# Reshaping a nanobody against the UPF0225 protein E2I14_16750

The starting design is a 125-residue nanobody modelled against the UPF0225 protein E2I14_16750. Its CDR3 loop supplies most of the interface, with help from CDR1, CDR2 and the framework.

Target sequence: MAKSNQALDCPCGTGKKFEQCCGVYLSGQELAPNALALMRSRYTAYVMEDQAYLQKTWHASTRPAVQLDQQESCKWLGLTIVAQQQDAQHGTVEFIAKYKVNGRAQRLHEKSNFVLEDGAWLYVDGVFPDQ

Starting nanobody: DVQLVESGGGLVQPGGSLRLSCAASGRTSSINAMGWFRQAPGKEREFVVAISRSGSTDDAVSLEGRFTISRDNAKNTVYLQINSLRPEDTAVYYCASSSLPLQFFASGRYPADYWGQGTLVTVSS

The two are predicted to dock like this:
């Protein structure tokens, strides 16, 4: 028998259960402690369609000038961390996220930039090595 | 491969309206988001509006709703209705398409897969 959502493996791929992984960040119980944790939590927020978390964790200088509350559904197929680097105030995470939309599997390969401001890690922007 | 062909550009008066078309051909089954960007002389290309295959839309907040997009999935064509034209809307308008979910494409931070050659809209001053 399938268990409740509390027994769900975290979508971010750490091997931990959701409630003991990204769930503590999405709930607001804790802030992500580094860029990698923030990136994984943002991936999980896309999987869970948690728009408030995505907005809250996006740096204001780069937050899209469109309304992101109109989310198109897609099926997320997994996350792979390729590389990561961090110092006290800046971080990068290179990842591949696989997804399916309109019946076709695709991948997003991004090197994302993160900054620490006022005690919170924030997503800024990224570059796309496959482009 | 996907080809995008824009049409409908031209010279218009301030306060007028214009309708642009973008027809997609080739391997269009991978297309999800289609939309419009524009580039005024001396400026960077900027996002205008996009629509997904399901009909969800996003537009640039700075354009105050003057730009309306619609899609005919059977024809793989999108239409851009531009109302209350201003001289600052003078630009080359580019159609673009992507396999990405709408929210990524419309964010302006993710590259499009294919681009049209552009169609010029000139609003007389």

Numbering runs sequentially along each chain, with no antibody scheme. The binder's F104 rests against target Y46 and W76, and its Y110 against target L108 and F128. Binder N32, S52, L102 and Q103 all hydrogen-bond to E72 in a target loop. All structures and outcomes here are computed predictions, not measurements.

Each variant is made from the template, meaning the best design so far.

## CDR1 and CDR2 against the target's loops

Does S29A/D58Y damage the interface? No, it is predicted to benefit binding, and it becomes the template. Binder D58 only grazes target V66 and Q67, whereas tyrosine lies against target V66 and L68 and hydrogen-bonds to the Q70 backbone. Binder A29 still bonds to target R104, through backbone. Covering the nonpolar patch plausibly helps, though neither mutation is tested alone.

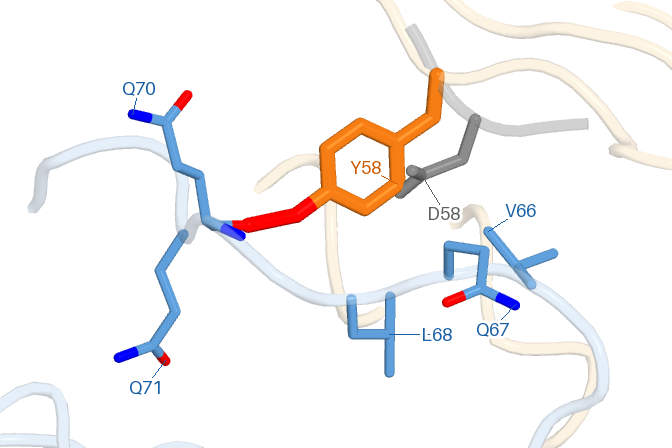
D58Y, with the old side chain gray, the new one orange, and target residues including V66, L68 and Q70 blue. These views use one predicted model apiece and draw its polar contacts as dashes; some don't hold up in repeat predictions, and the text doesn't count them.

How does N32L/A106Y compare with the template? Its predicted affinity falls far short. The variant has no reliable pose, so only the old contacts offer clues. Leucine cannot reproduce binder N32's hydrogen bonds to target E72 and N102, and tyrosine may crowd target V66.

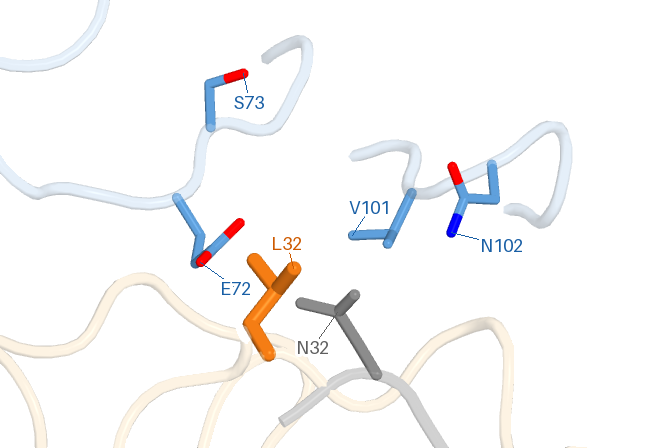
N32L beside target E72, V101 and N102.

## The target's strands and N102

Is S54R/Y110I expected to raise or lower affinity? It is expected to lower it. Binder R54 hardly engages, and I110 still meets target L108 and F128. However, other CDR3 contacts with target Y99 and P64 disappear, suggesting that the loop shifts.

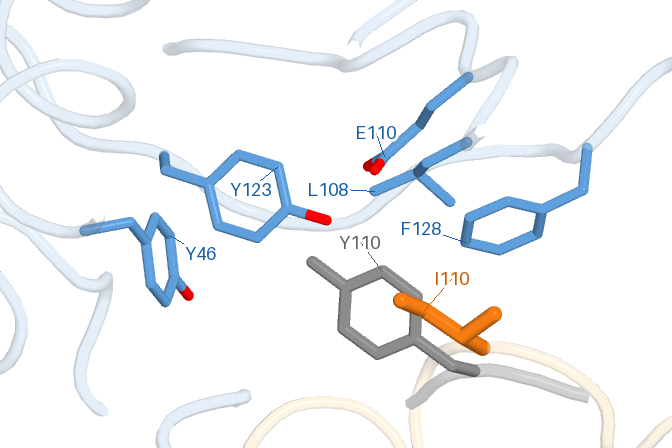
Y110I near target L108, E110 and F128.

Does R53G/Y110F harm the interface? Yes, predicted binding suffers badly, and the nanobody's placement becomes uncertain. Glycine removes the side chain resting on target N102, while phenylalanine drops the hydroxyl from the ring beside target L108 and F128. Either could matter.

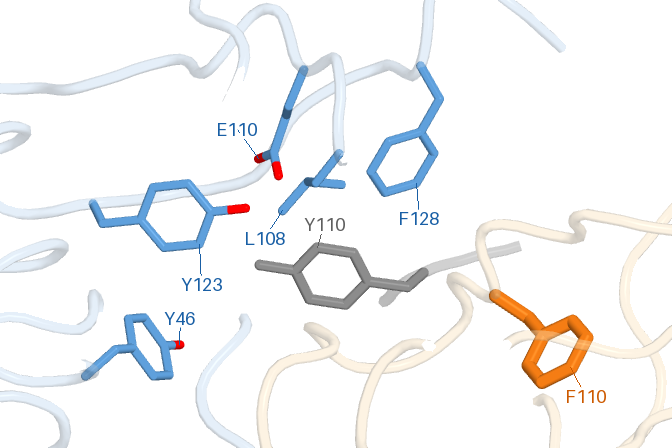
Y110F near target L108, Y123 and F128.

## The target loop from V66 to E72

Where does D59F/Q103N stand against the template? It falls short in predicted affinity. Binder F59 gains a backbone bond with target Q67, but N103, one carbon shorter than glutamine, loses the hydrogen bonds to target Q71 and E72. Binder S52 and L102 also lose contacts with target E72, which may outweigh the new ones made by binder S56.

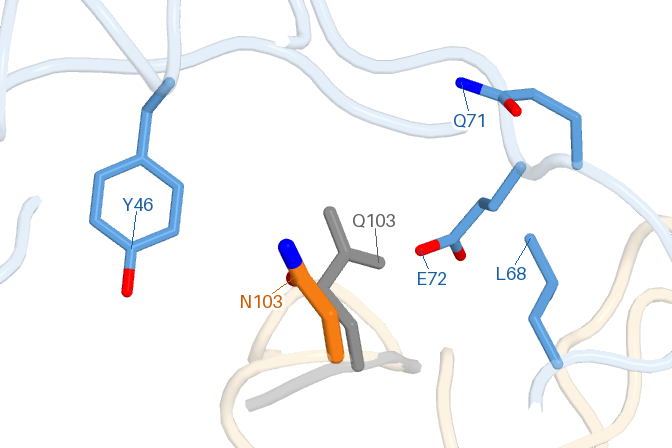
Q103N among target Y46, Q71 and E72.

Should R53I/Y58H strengthen or weaken binding? The prediction is weaker binding. Binder I53 keeps the contact with target N102. Histidine trades tyrosine's contacts with target L68 and Q70 for Q67, and binder F47 leaves target V66. The smaller, more polar ring probably covers this patch less well.

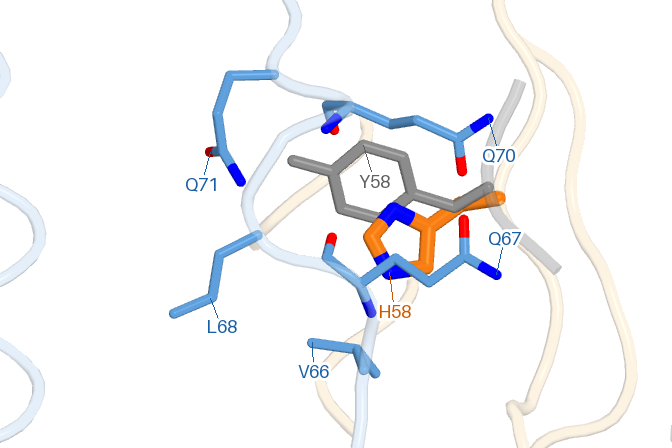
Y58H along target V66, Q67, L68 and Q70.

Is S54G/Q103L harmful? Yes, modelled binding is far worse, with no dependable pose. Leucine cannot make glutamine's hydrogen bonds to target Q71 and E72, and glycine may loosen CDR2. The two effects cannot be separated here.

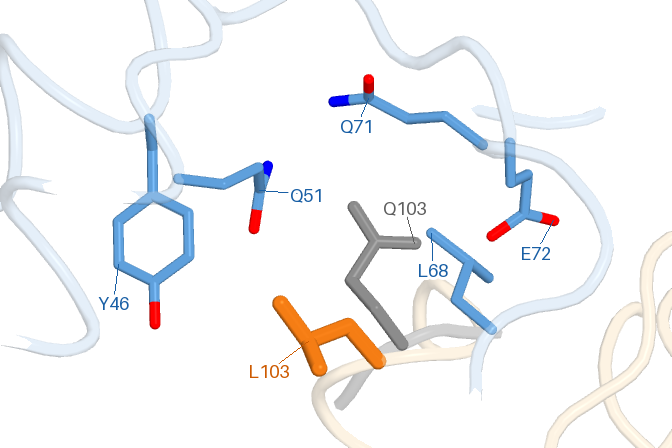
Q103L near target Y46, L68, Q71 and E72.

## The flanks of CDR3

How does S30E/L100W measure up? Its predicted affinity is far below the template's. Binder E30 reaches target R104, while W100 abandons leucine's partner, target Y99, for L108 and F128. Binder S99 and R109 lose their hydrogen bonds to target Y99 and T62, so the bulky ring may displace CDR3.

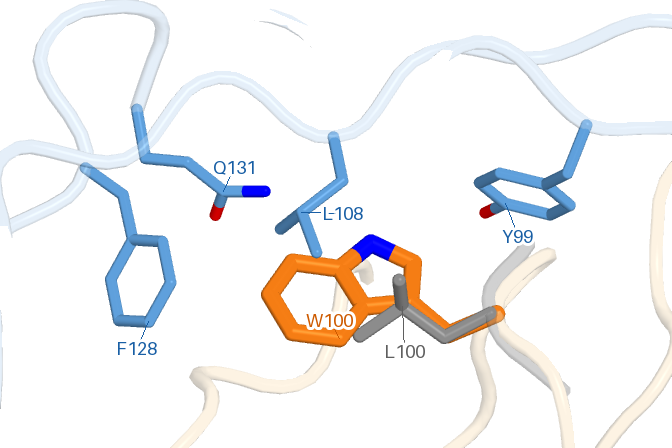
L100W with target Y99, L108 and F128.

Would S107V/R109N enhance or reduce affinity? A large reduction is expected. Valine adds target W58 to serine's contact with P64. Asparagine gives up arginine's packing and hydrogen bond at target T62, bonding instead to the target's G126 backbone. Losing that long anchor may be costly, but the contacts hardly explain so large a drop.

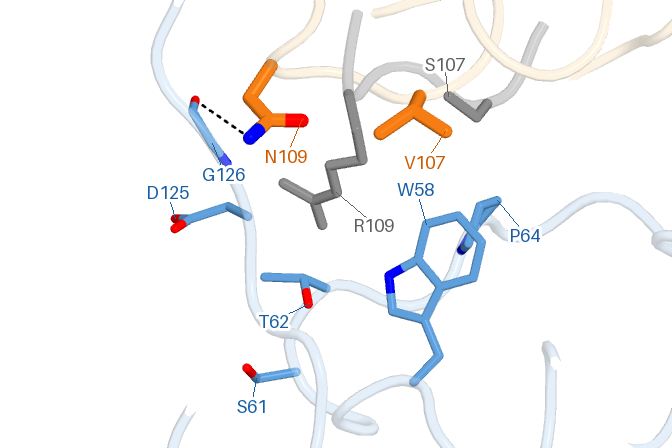
S107V and R109N near target W58, T62, P64 and G126.

Does L100A/A112G hurt the interface? Yes, binding is predicted to suffer. Alanine scarcely reaches target Y99, and binder S99 and R109 again lose their hydrogen bonds. Binder position 112 still only brushes target Q131. With larger and smaller replacements both faring worse, leucine may be a good size for binder position 100.

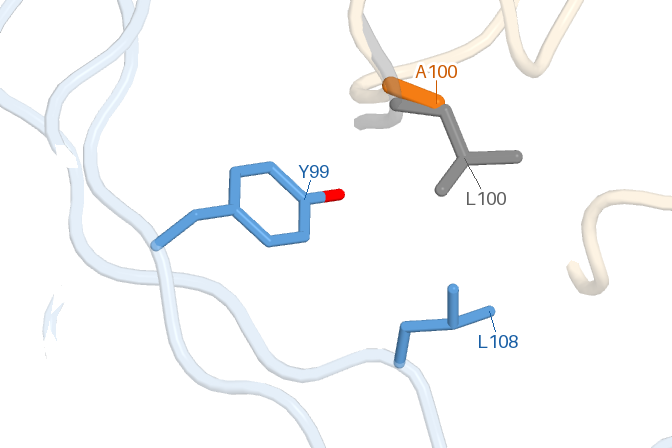
L100A beside target Y99 and L108.

## Around target V66, Y99 and the C-terminus

How does Y58D/D113E fare against the template? It is predicted to fall far behind and has no clear pose. Restoring aspartate removes the ring covering target V66 and L68. That seems the likelier cause, since binder D113 only skims target Q131.

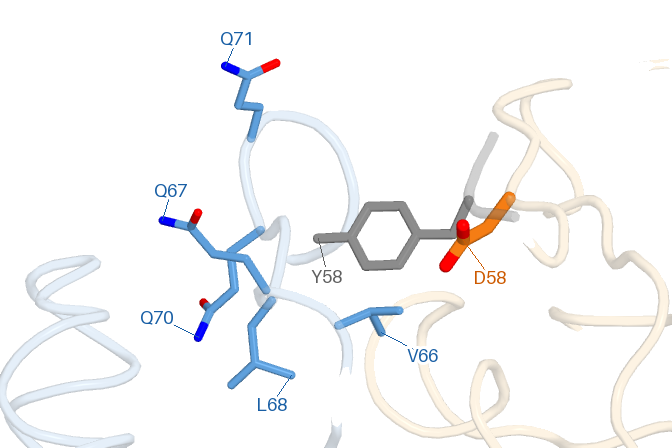
Y58D near target V66, L68 and Q70.

Is S99L/D113S likely to add or cost affinity? It is expected to cost some. Binder L99 still touches target Q106 but loses the backbone hydrogen bond to target Y99, perhaps because its bulk moves the chain. Binder S113 makes no lasting contact.

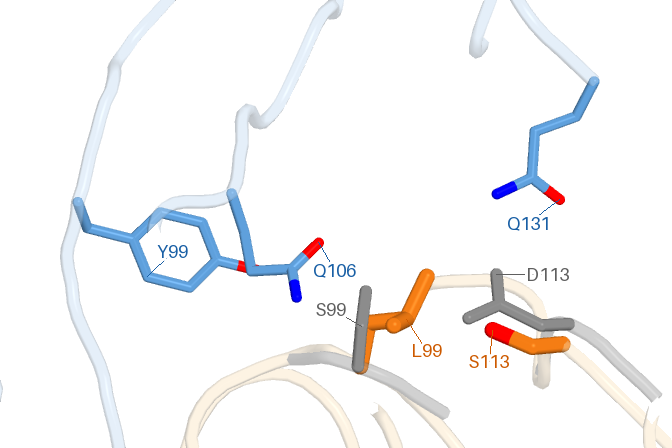
S99L and D113S with target Y99, Q106 and Q131.

Does S54R/Y110F disrupt binding? Yes, severely in the prediction, leaving no trustworthy pose. S54R/Y110I fares less badly, so with binder R54 present, phenylalanine suits the site by target L108 and F128 less than isoleucine does. Both lack tyrosine's hydroxyl, and the contacts leave the difference unexplained.

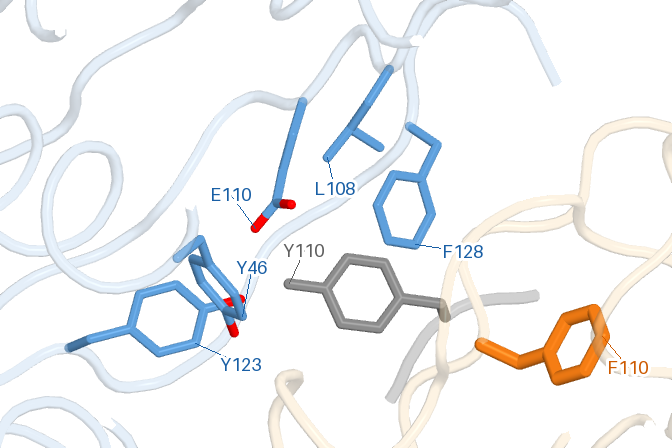
Y110F beside target L108, E110, Y123 and F128.

## Target E72 and its surroundings

How does S52Y/A112S compare? Predicted affinity drops far below the template's, and the pose is unresolved. Binder S52 hydrogen-bonds to target E72, and tyrosine may be too large for that space. Binder A112 has little contact to lose.

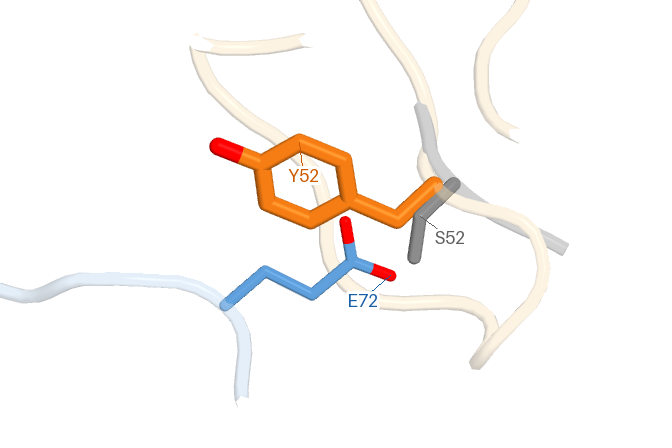
S52Y beside target E72, with the variant laid onto the template's pose.

Which way should L102A/A106N move affinity? It is expected to fall sharply, with no settled pose. Alanine could keep binder L102's backbone bond to target E72 but would offer less packing. Asparagine adds a polar group near the target's nonpolar V66, which may also hurt.

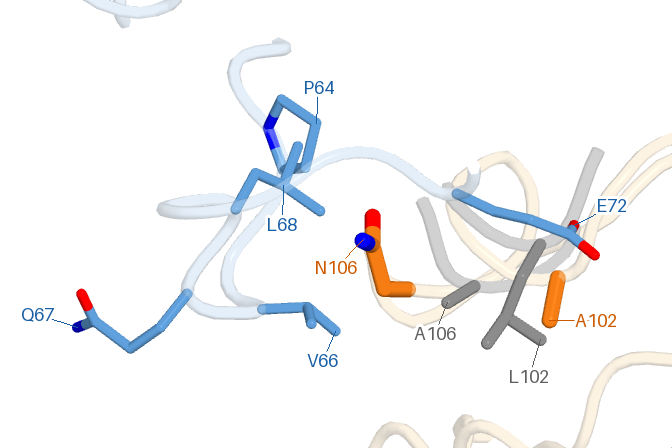
L102A and A106N near target V66 and E72, overlaid on the template's pose.

Does Q103D/Y110F damage the interface? Yes, predicted binding suffers greatly, and no pose is convincing. Aspartate is shorter than glutamine and could repel target E72. However, every variant carrying Y110F loses its pose, so charge may not be the cause.

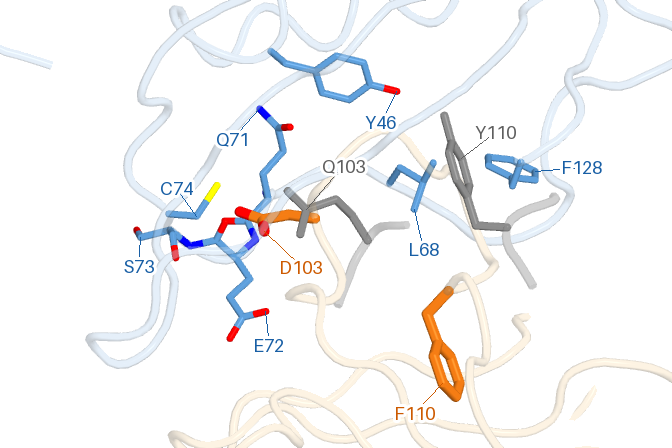
Q103D and Y110F near target Y46, E72 and F128, overlaid on the template's pose.

## The surface around target Y46

How does T57A/Q103I compare with the template? It far outperforms it in predicted affinity and becomes the new template. Isoleucine exchanges glutamine's hydrogen bonds for packing against target Y46, W58 and L68, while binder A57 just grazes target Q70. Elsewhere, binder A29 and S56 gain hydrogen bonds, N32 and S52 each lose one, and L100 leaves target Y99.

Burying nonpolar surface is a plausible explanation, but greasiness cannot be the whole story, given S54G/Q103L. Isoleucine's branching close to the backbone may matter, as may either partner mutation.

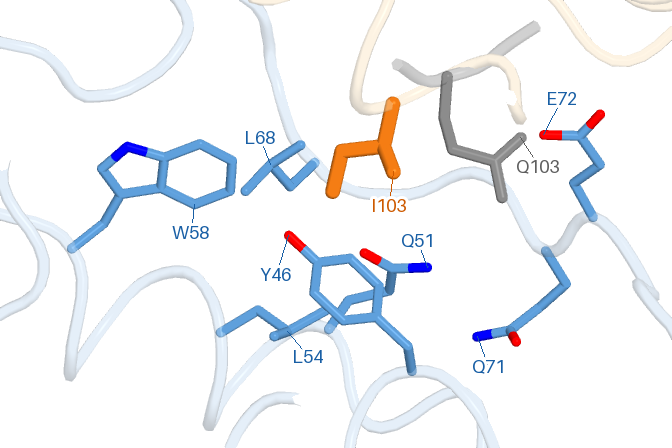
Q103I among target Y46, W58, L68, Q71 and E72.

Is S30A/F104L expected to enhance or reduce affinity? It is expected to enhance it, and both mutations are kept. Leucine retains target Y46 but gives up phenylalanine's contacts with target W76 and L108, while binder A30 stays peripheral. The contacts do not explain the gain, although a smaller side chain might fit better beside binder I103.

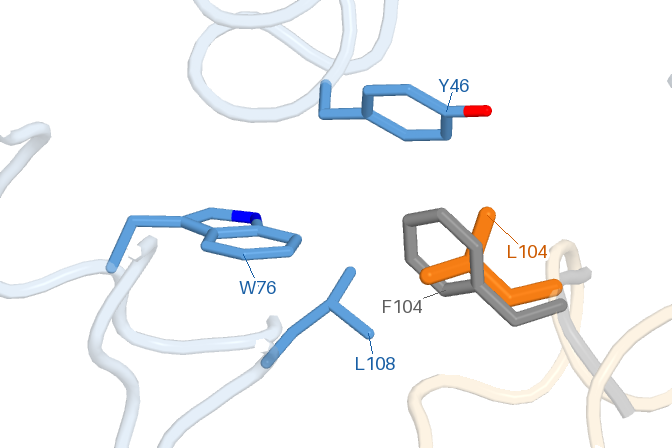
F104L beside target Y46, W76 and L108.

## The whole interface

The best design carries S29A/S30A/T57A/D58Y/Q103I/F104L. It has a confidently modelled interface and is predicted to bind far better than the start.

Final nanobody: DVQLVESGGGLVQPGGSLRLSCAASGRTAAINAMGWFRQAPGKEREFVVAISRSGSAYDAVSLEGRFTISRDNAKNTVYLQINSLRPEDTAVYYCASSSLPLILFASGRYPADYWGQGTLVTVSS

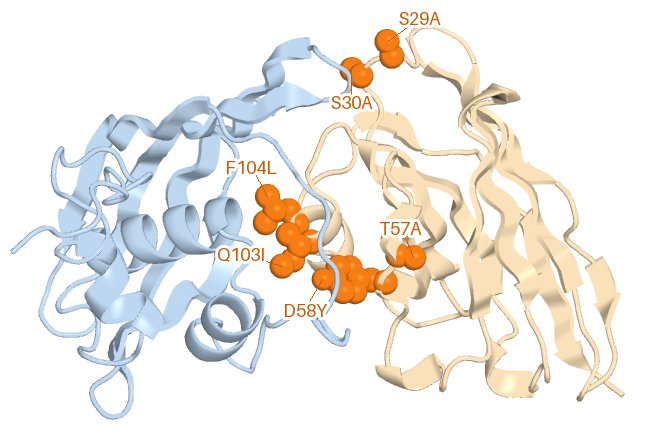
The final complex, with the target pale blue, the binder pale orange and the mutated side chains as orange spheres.

The predictions favor a binder that covers the target's nonpolar surface: tyrosine at binder position 58 over target V66 and L68, and isoleucine and leucine at binder positions 103 and 104 against target Y46. They also favor keeping binder N32, a small S52 and L102 around target E72, a compact S99 bonded to target Y99, and a long R109 reaching target T62. Binder Y110 completes the interface, lying against target L108 and F128 and hydrogen-bonding to target E110 and Y123.

Because the mutations come in pairs, these preferences are inferences. On the binder, the predictions argue against glycine at 53 or 54, extra bulk at 52, 99 or 100, trimming L100 or L102 to alanine, short polar side chains at 103, and replacing either Y58 or Y110.